The target was a peptidase S24-like protein from Pseudomonadaceae.

Target sequence: MYKEVELAAGGGRTAVREVAGRKLRFSRATMRAAGVSPSQAVCATVSGNSMEPLITNGATIGLDRGITHIVDGEIYALEHDGMLRVKFLYRLPGGGIRLRSFNRDEHKDEDYSLQQQQDQHIRILGRVFWWSTIRPLKSAPLL

Starting minibinder sequence: SLKRIRIVFELLPGAKLKDLKEAEKALVKAAKELKREGYKITLVKVARKGRKLYMYFEAESLIQVGYAMRRFSKVLEAGGFKISYRIPVLAER

The two are predicted to dock like this:
């Protein structure tokens, strides 16, 4: 699920780079600007279209595992029944949470009580502070 | 609490530098149109370095960034530009 994250040597200007297929490097400047603790930063690959086009299918995200409290309207990675999901989160009464997709036409809000979170093994993994994707060309072969 | 966002657009392998210049013009135009249309996102700075275009924004929320990316994706698709993008989310003061 996670790829490793490391700081770029010498505070390089490249914000993020995948290293050896299993690591991303973030500059110290990028992490400071995002308020991210370097020791808690990890990356993962997003699957699905629920956050498109903001975060596209196959995007790599960076998240801070040290920030698991919800600030309404921020983006979080969460584990849901063993699967990685990325959503806007909102607090609900009684410890409930609302998961909101950017792609609302295809993905409705999902509300989970505290009990439902326990029953469905929902765990907030951390706040998303970065993402990257490659957009396919519209003139792909086989028009 | 404005969000400070940098979108990095990068030429895919095999794309020409002139394509990046053309994409910059289209994307800057689209960003200004979003502002005029009432979206709460403002283009602050543009920089090009090598095969990368950096566009800096101040946005009211990450949802506003989403609206901008929806527009930019359409612009890049319509122009047939071979460009990827990434977005660091910056903590705001």
């Amino acid at each position: 699920m996670y790829k490793e994250v490391e700081l770029a040597a010498g505070g390089g200007r490249t914000a993020v780079r995948e290293v050896a297929g299993r690591k991303l490097r973030f500059s110290r400047a990028t992490m400071r600007a995002a308020g991210v603790s370097p020791s808690q930063a990890v990356c993962a690959t997003v699957s699905g279209n629920s956050m498109e086009p903001l975060i596209t299918n196959g995007a790599t995200i960076g998240l801070d595992r040290g920030i698991t409290h919800i600030v309404d309207g921020e983006i979080y990675a969460l584990e849901h029944d063993g699967m990685l999901r990325v959503k806007f989160l909102y607090r609900l009464p009684g410890g409930g949470i609302r998961l909101r997709s950017f792609n609302r036409d295809e993905h409705k809000d999902e509300d989970y009580s505290l009990q439902q979170q326990q029953d469905q093994h929902i765990r907030i993994l951390g706040r998303v502070f970065w993402w990257s994707t490659i957009r396919p060309l519209k003139s792909a072969p086989l028009l | 609490s404005l969000k400070r966002i940098r979108i990095v657009f990068e030429l895919l392998p095999g794309a020409k530098l002139k394509d990046l210049k053309e994409a910059e013009k289209a994307l800057v135009k689209a960003a200004k149109e979003l502002k005029r249309e009432g979206y709460k996102i403002t283009l602050v700075k543009v920089a090009r370095k090598g095969r990368k275009l950096y566009m800096y924004f101040e946005a009211e929320s990450l949802i506003q960034v989403g609206y901008a990316m929806r527009r930019f994706s359409k612009v890049l698709e319509a122009g047939g530009f071979k460009i990827s993008y990434r977005i660091p989310v910056l903590a705001e003061r």

All structures and outcomes described here came from computational predictions, and no affinity was measured.

## Variant 1: L76F, S84E

With L76F in helix 2 and S84E in the following loop, the modelled interface improved, and this variant became the parent for subsequent swaps. Binder Phe76 still lay against target Arg135 but lacked leucine's backbone hydrogen bond to it. Glu84, like serine, rested on target Ile134, while binder Glu77 left target Lys138. These contacts did not explain the gain.

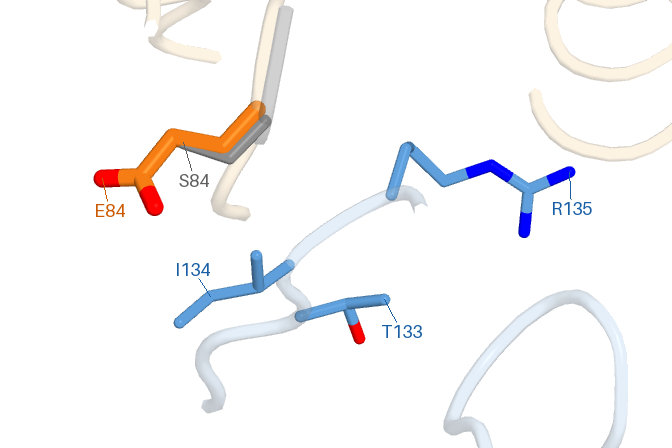
S84E beside target Thr133, Ile134 and Arg135, with the old side chain in gray, the new in orange and target residues in blue. Here and below, any dashes link polar atoms that lie close in one sampled model; some don't hold up in repeat predictions, and the text doesn't count them.

## Variant 2: G66I, F76H

The helix 2 swaps G66I and F76H made the modelled interface deteriorate sharply, and the parent was retained. The variant could not be placed reliably on the target. In the parent, Gly66 grazed target Leu54 and Phe102, and Phe76 met target Arg135. A branched isoleucine may have crowded the helix's approach, although histidine could also have contributed.

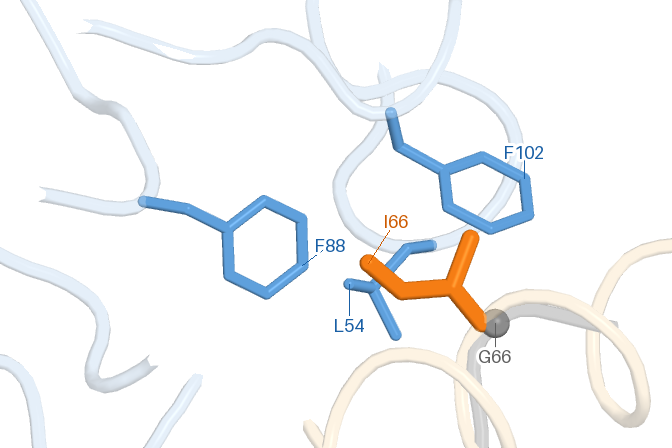
G66I overlaid on the parent's pose, near target Leu54, Phe88 and Phe102.

## Variant 3: P88Q

P88Q, a single swap in strand 4, greatly improved the modelled interface and was carried forward. Binder Gln88 kept proline's contact with target Trp130 and added a hydrogen bond to the backbone of target Thr30, although binder Tyr85 lost its packing with target Arg135. The reach of the amide probably helped, as may the removal of proline, which fits poorly in a regular strand.

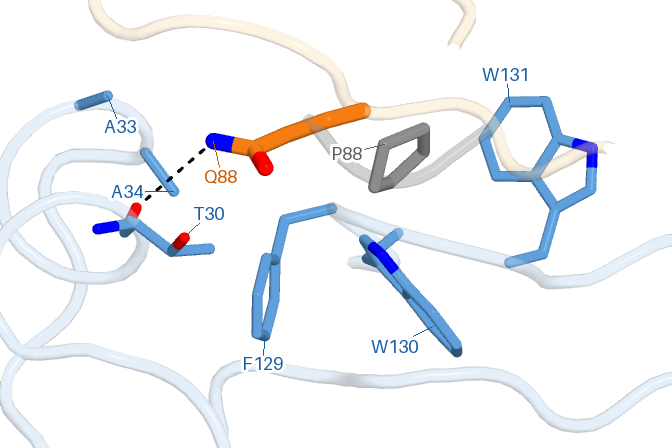
P88Q among target Thr30, Ala33 and Trp130.

## Variant 4: E77D

The modelled interface was essentially unchanged by E77D in helix 2, so the parent stood. Neither glutamate nor the shorter aspartate held a consistent contact with the target, which suggested that the length of this acidic side chain mattered little.

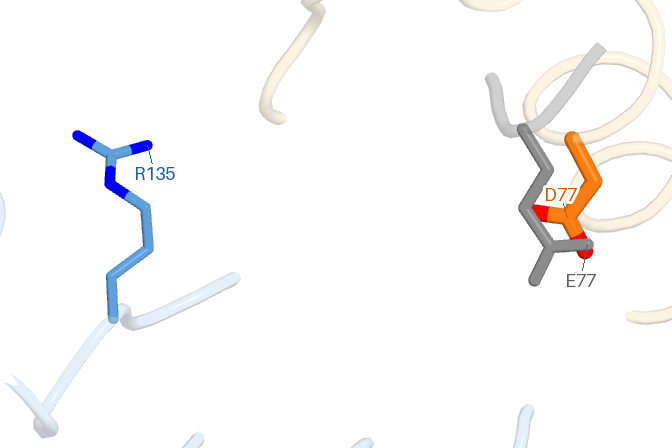
E77D shown with target Arg135.

## Variant 5: G66Y, Q88N

When G66Y in helix 2 was combined with Q88N in strand 4, the modelled interface deteriorated severely, and both were discarded. Binder Tyr66 settled against target Pro53, Leu54 and Phe102, but the pose shifted: binder Tyr67 left target Phe102, and binder Leu62 replaced Ile63 against target Phe88. Asn88, one methylene shorter than glutamine, stayed on target Trp130 but lost the hydrogen bond to Thr30. Crowding at the helix, shorter reach from the strand, or both could have been responsible.

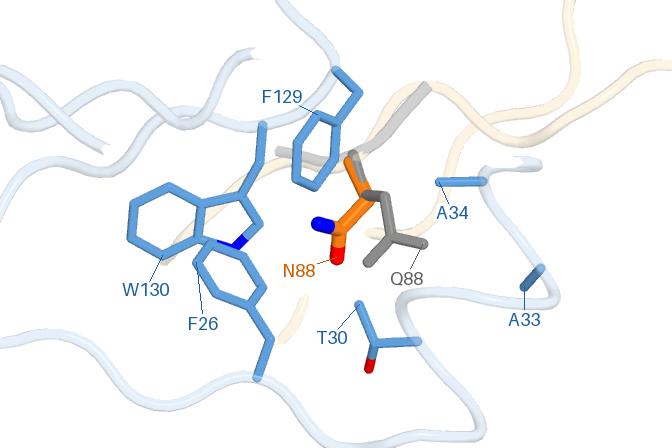
Q88N with target Phe26, Thr30 and Trp130.

## Variant 6: L12F, G66S, I83L

The loop swaps L12F and I83L, together with G66S in helix 2, produced a large deterioration of the modelled interface and were dropped. Previously without stable contacts, binder positions 12 and 83 now met target Pro136 and brushed Leu137, respectively. Ser66 pressed against target Leu54 and Phe102, while binder Val65 and Tyr67 lost those same partners. Even a small side chain at position 66 may therefore have displaced its neighbours, though this swap was not tested alone.

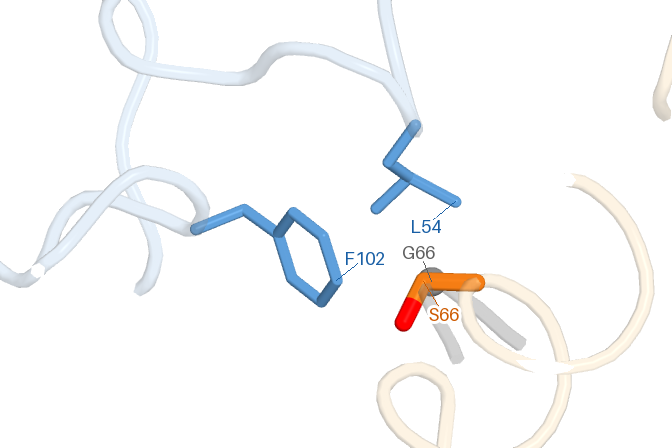
G66S facing target Leu54 and Phe102.

## Variant 7: I83F, Q88P, A91P

The modelled interface deteriorated with the loop swap I83F and the strand 4 swaps Q88P and A91P, leaving the parent in place. Binder Phe83 only skimmed target residues 133 to 135. Pro88 gave up the hydrogen bond to target Thr30, and Pro91 touched target Ala33 and Ala34 but lost alanine's backbone pairing with Ala33. Proline has neither a backbone NH nor a polar side chain, making these two swaps plausible causes.

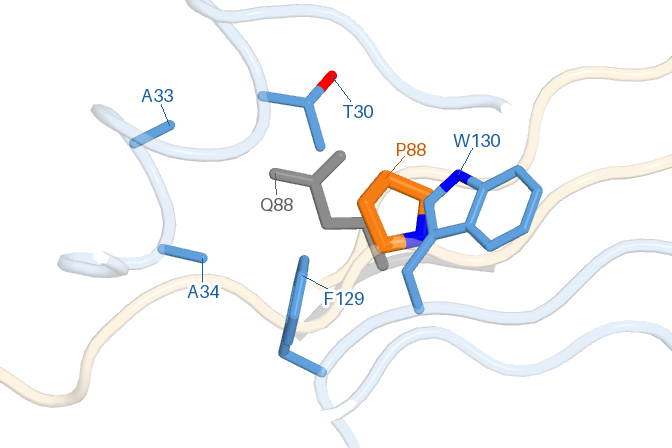
Q88P near target Thr30, Ala33 and Trp130.

## Variant 8: L12F, I63R, I87T

L12F in a loop, I63R in helix 2 and I87T in strand 4 left the modelled interface about level and were not adopted. Where binder Ile63 had contacted target Phe88, arginine lay on target Phe102 and hydrogen-bonded to the Ser101 backbone. It also approached target Arg100 and Arg104, whose repulsion may have offset those gains. Thr87, β-branched like isoleucine, preserved the backbone pairing with target Trp131, and Phe12 made only glancing contacts.

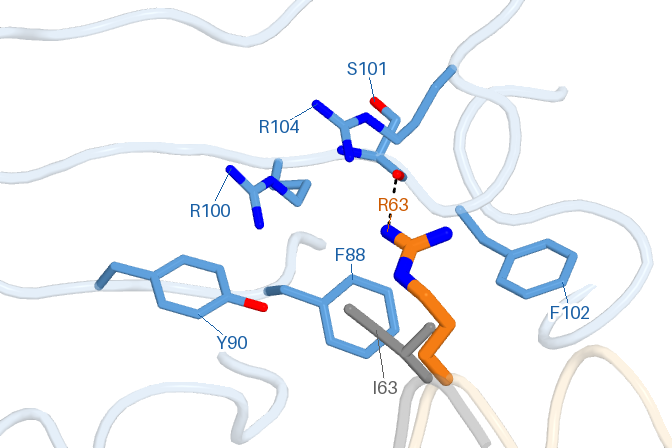
I63R among target Phe88, Arg100, Ser101, Phe102 and Arg104.

## Variant 9: K52S

K52S in strand 3 made no appreciable difference to the modelled interface, and the parent kept its lysine. Neither side chain engaged the target persistently, consistent with a charge that contributed little to the interface.

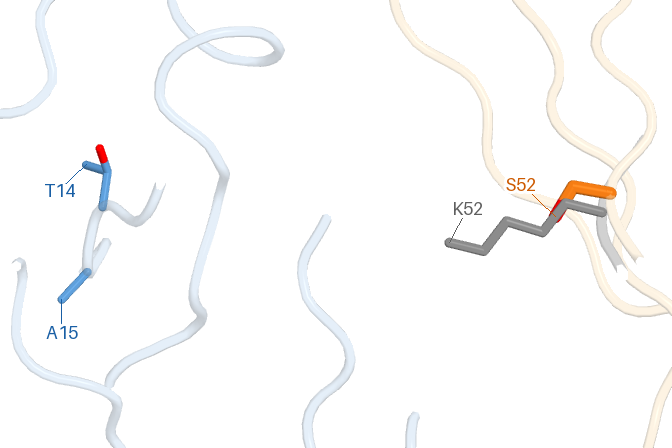
K52S shown with target Thr14 and Ala15.

## Variant 10: Y67V, R86D

After Y67V in helix 2 and R86D in strand 4, the modelled interface held steady, and neither was kept. The smaller Val67 scarcely reached target Phe102, but binder Arg70 gained contact with that ring. Asp86 retained arginine's packing against target Trp130 and Ser132 and added a hydrogen bond to Trp130. Gains and losses may have balanced.

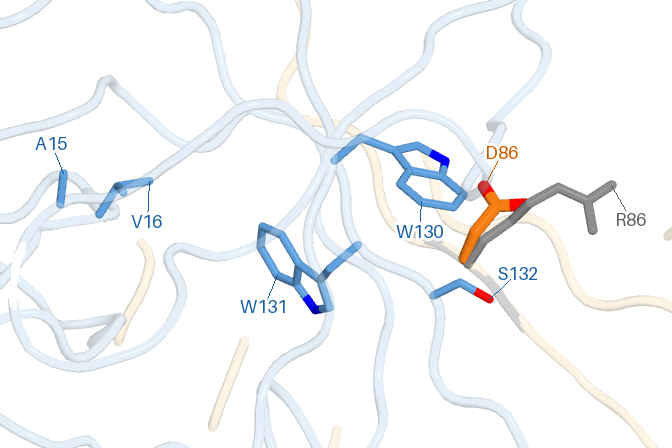
R86D beside target Trp130, Trp131 and Ser132.

## Variant 11: S73M, F76L, R86E

Combining S73M and F76L in helix 2 with R86E in strand 4 gave a comparable modelled interface, so the parent remained. Binder Met73 was as marginal against target Pro53 as serine had been, and position 76 now had no lasting contact with either side chain. Glu86 kept the contacts with target Trp130 and Ser132, again suggesting that this pose did not require a positive charge there.

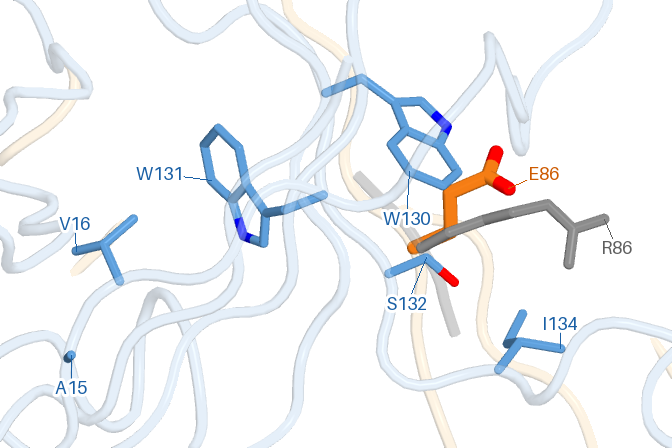
R86E with target Trp130, Ser132 and Ile134.

## Variant 12: M69I, A91I, E92L

M69I in helix 2, A91I in strand 4 and E92L in the terminal loop improved the modelled interface and defined a new parent. Binder Ile69 kept methionine's contact with target Leu54. Whereas Ala91 had paired with the backbone of target Ala33, Ile91 paired with target Phe129 and nestled against Phe129 and Trp131. Leu92 covered target Ala33, where glutamate had made no stable contact.

The pose shifted, and strand 4 slid by two residues: binder Tyr85, Ile87 and Val89 now paired with target Arg135, Thr133 and Trp131, respectively. Binder Ser73 also gained a hydrogen bond to target Arg135. A more hydrophobic, strand-favoring end may have encouraged this register, but no single swap could be credited.

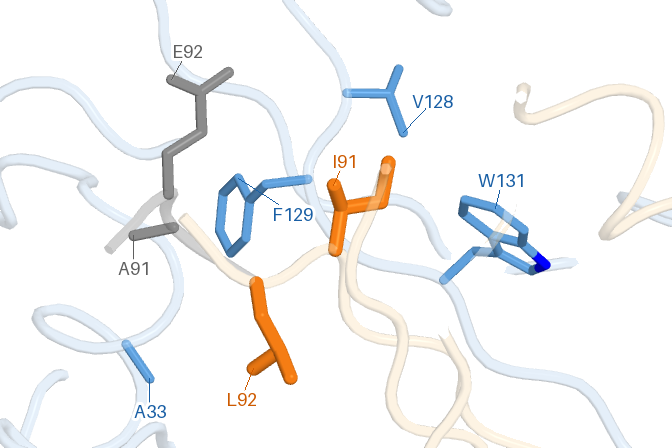
A91I and E92L near target Ala33, Phe129 and Trp131, with the old binder overlaid on the new pose.

## Variant 13: G66L, I69L, I87W

A steep deterioration of the modelled interface followed G66L and I69L in helix 2 and I87W in strand 4, and all were rejected. Binder Leu66 contacted target Leu54, Phe88 and Phe102, while Leu69 loosened from Leu54. Binder Ile63, Tyr67 and Arg70 lost target Phe88, Phe102 and Pro53, respectively. Because Trp87 preserved its pairing with target Thr133 and its contact with Arg135, crowding beneath the helix seemed the likelier cause.

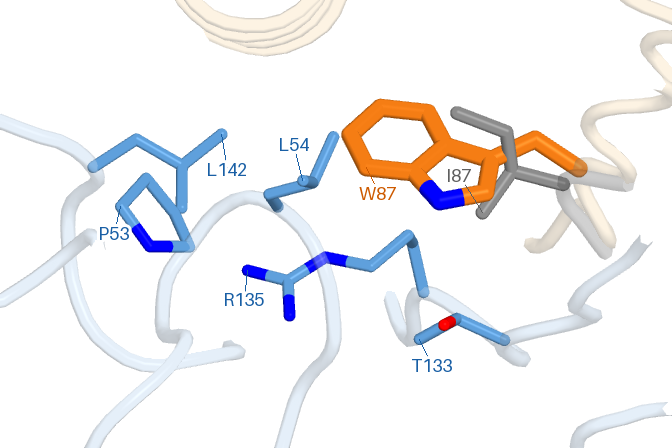
I87W among target Pro53, Leu54, Thr133 and Arg135.

## Variant 14: R70K

R70K in helix 2 left the modelled interface much as it was and was not carried forward. Lysine rested on target Pro53 as arginine had, presumably because both offer a long aliphatic stem to the proline ring.

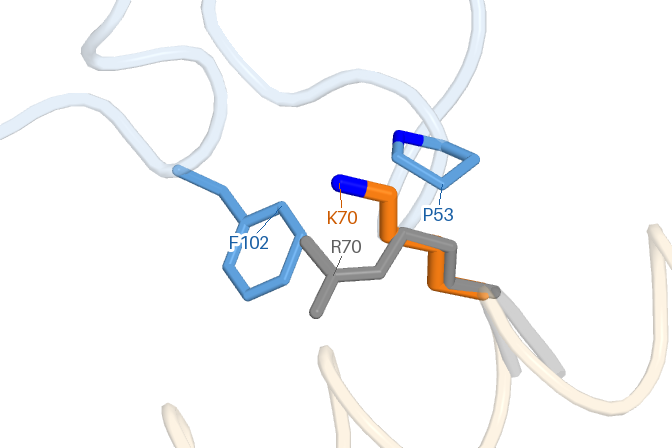
R70K beside target Pro53 and Phe102.

## Variant 15: R86K, I91V, R93K

The modelled interface neither improved nor deteriorated noticeably with R86K and I91V in strand 4 and the terminal R93K, and the parent was retained. Binder Lys86 lost the hydrogen bond to target Ser132, and Val91 no longer reached target Trp131. Lys93 gave up a salt bridge to target Glu74 but avoided the like charge of target Arg127. Backbone pairing with target Phe129 and Ala33 survived, which may explain the tolerance.

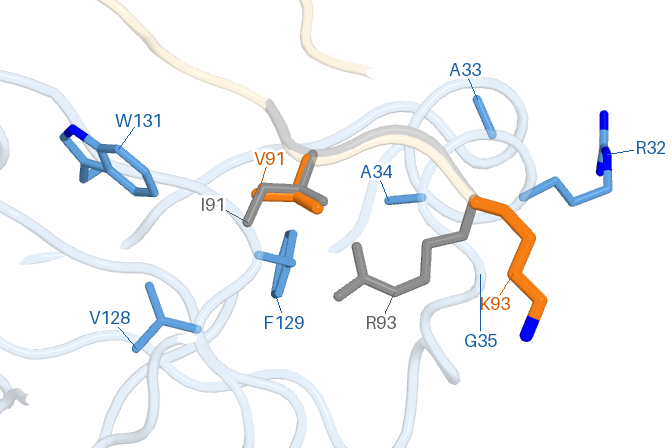
R93K and I91V with target Ala33, Gly35, Phe129 and Trp131.

## Variant 16: E84I, Q88N, I91F

With the loop swap E84I and the strand 4 swaps Q88N and I91F, the modelled interface deteriorated, and none was kept. Binder position 84 remained peripheral. Asn88 hydrogen-bonded to target Ser132 but lost glutamine's bond and packing with Trp130. Phe91 stayed paired with target Phe129 while trading Trp131 for Ile75 and Val128. Binder Arg86 also lost its bond to target Ser132, and Arg93 its salt bridge to target Glu74. These losses may have outweighed the added hydrophobic contact.

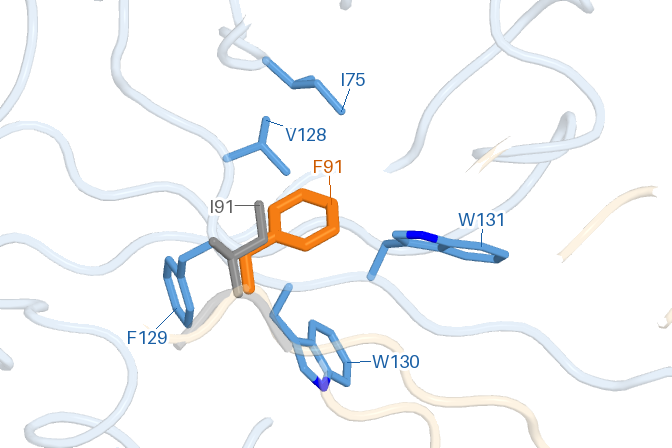
I91F among target Ile75, Val128, Phe129 and Trp131.

## Variant 17: P13E, V89I

P13E in a loop and V89I in strand 4 yielded an effectively equivalent modelled interface and were not adopted. Binder position 13 had no regular target partner before or after. Ile89 reproduced valine's backbone pairing and packing with target Trp131, as might be expected of another β-branched hydrophobic residue.

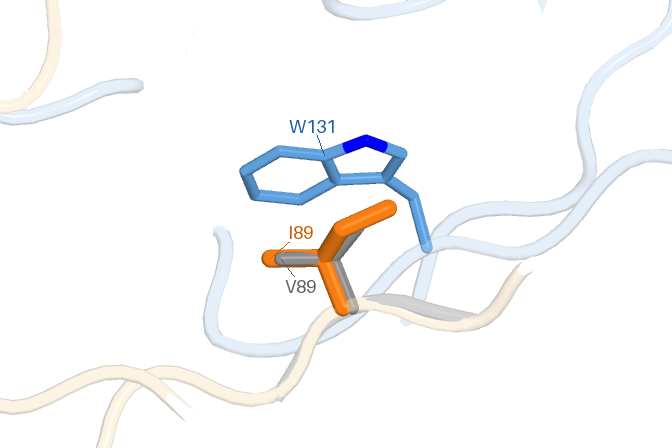
V89I against target Trp131.

## Resulting design

Variant 12 was the best design overall, with a modelled interface greatly improved over the start. It carried M69I, L76F, S84E, P88Q, A91I and E92L.

Final sequence: SLKRIRIVFELLPGAKLKDLKEAEKALVKAAKELKREGYKITLVKVARKGRKLYMYFEAESLIQVGYAIRRFSKVFEAGGFKIEYRIQVLILR

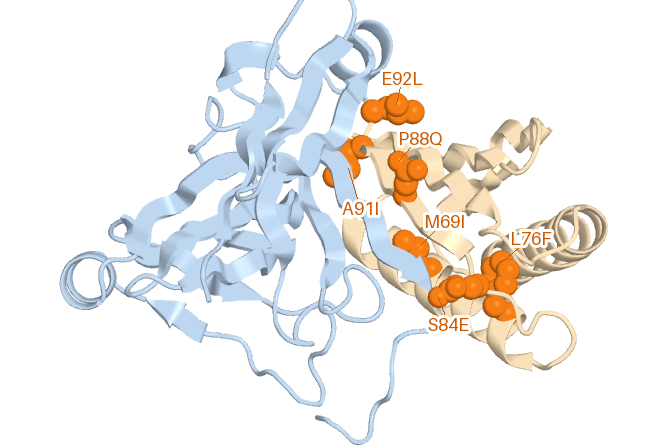
The final complex, with the target in pale blue, the binder in pale orange and side chains that differ from the start as orange spheres.

## What the predictions favored

The predictions favored a binder strand paired through positions 85, 87, 89 and 91 with target Arg135, Thr133, Trp131 and Phe129. Isoleucine or valine suited positions 89 and 91, with leucine at 92 covering target Ala33. Glutamine at binder position 88, beside target Trp130, gave the only improvement traceable to one swap. Variants placing asparagine or proline there all deteriorated, although each carried other swaps.

On helix 2, the favored arrangement set hydrophobic Leu62, Ile63, Tyr67 and Ile69 against target Ile75, Phe88, Phe102 and Leu54, respectively, with arginine or lysine at 70 over target Pro53. Binder positions 52 and 77 appeared permissive. The predictions argued against proline in the pairing strand and, most consistently, against any side chain tried at binder position 66: each replacement of glycine, though never made alone, accompanied a large deterioration, probably because the helix needed to lie close to target Leu54 and Phe102.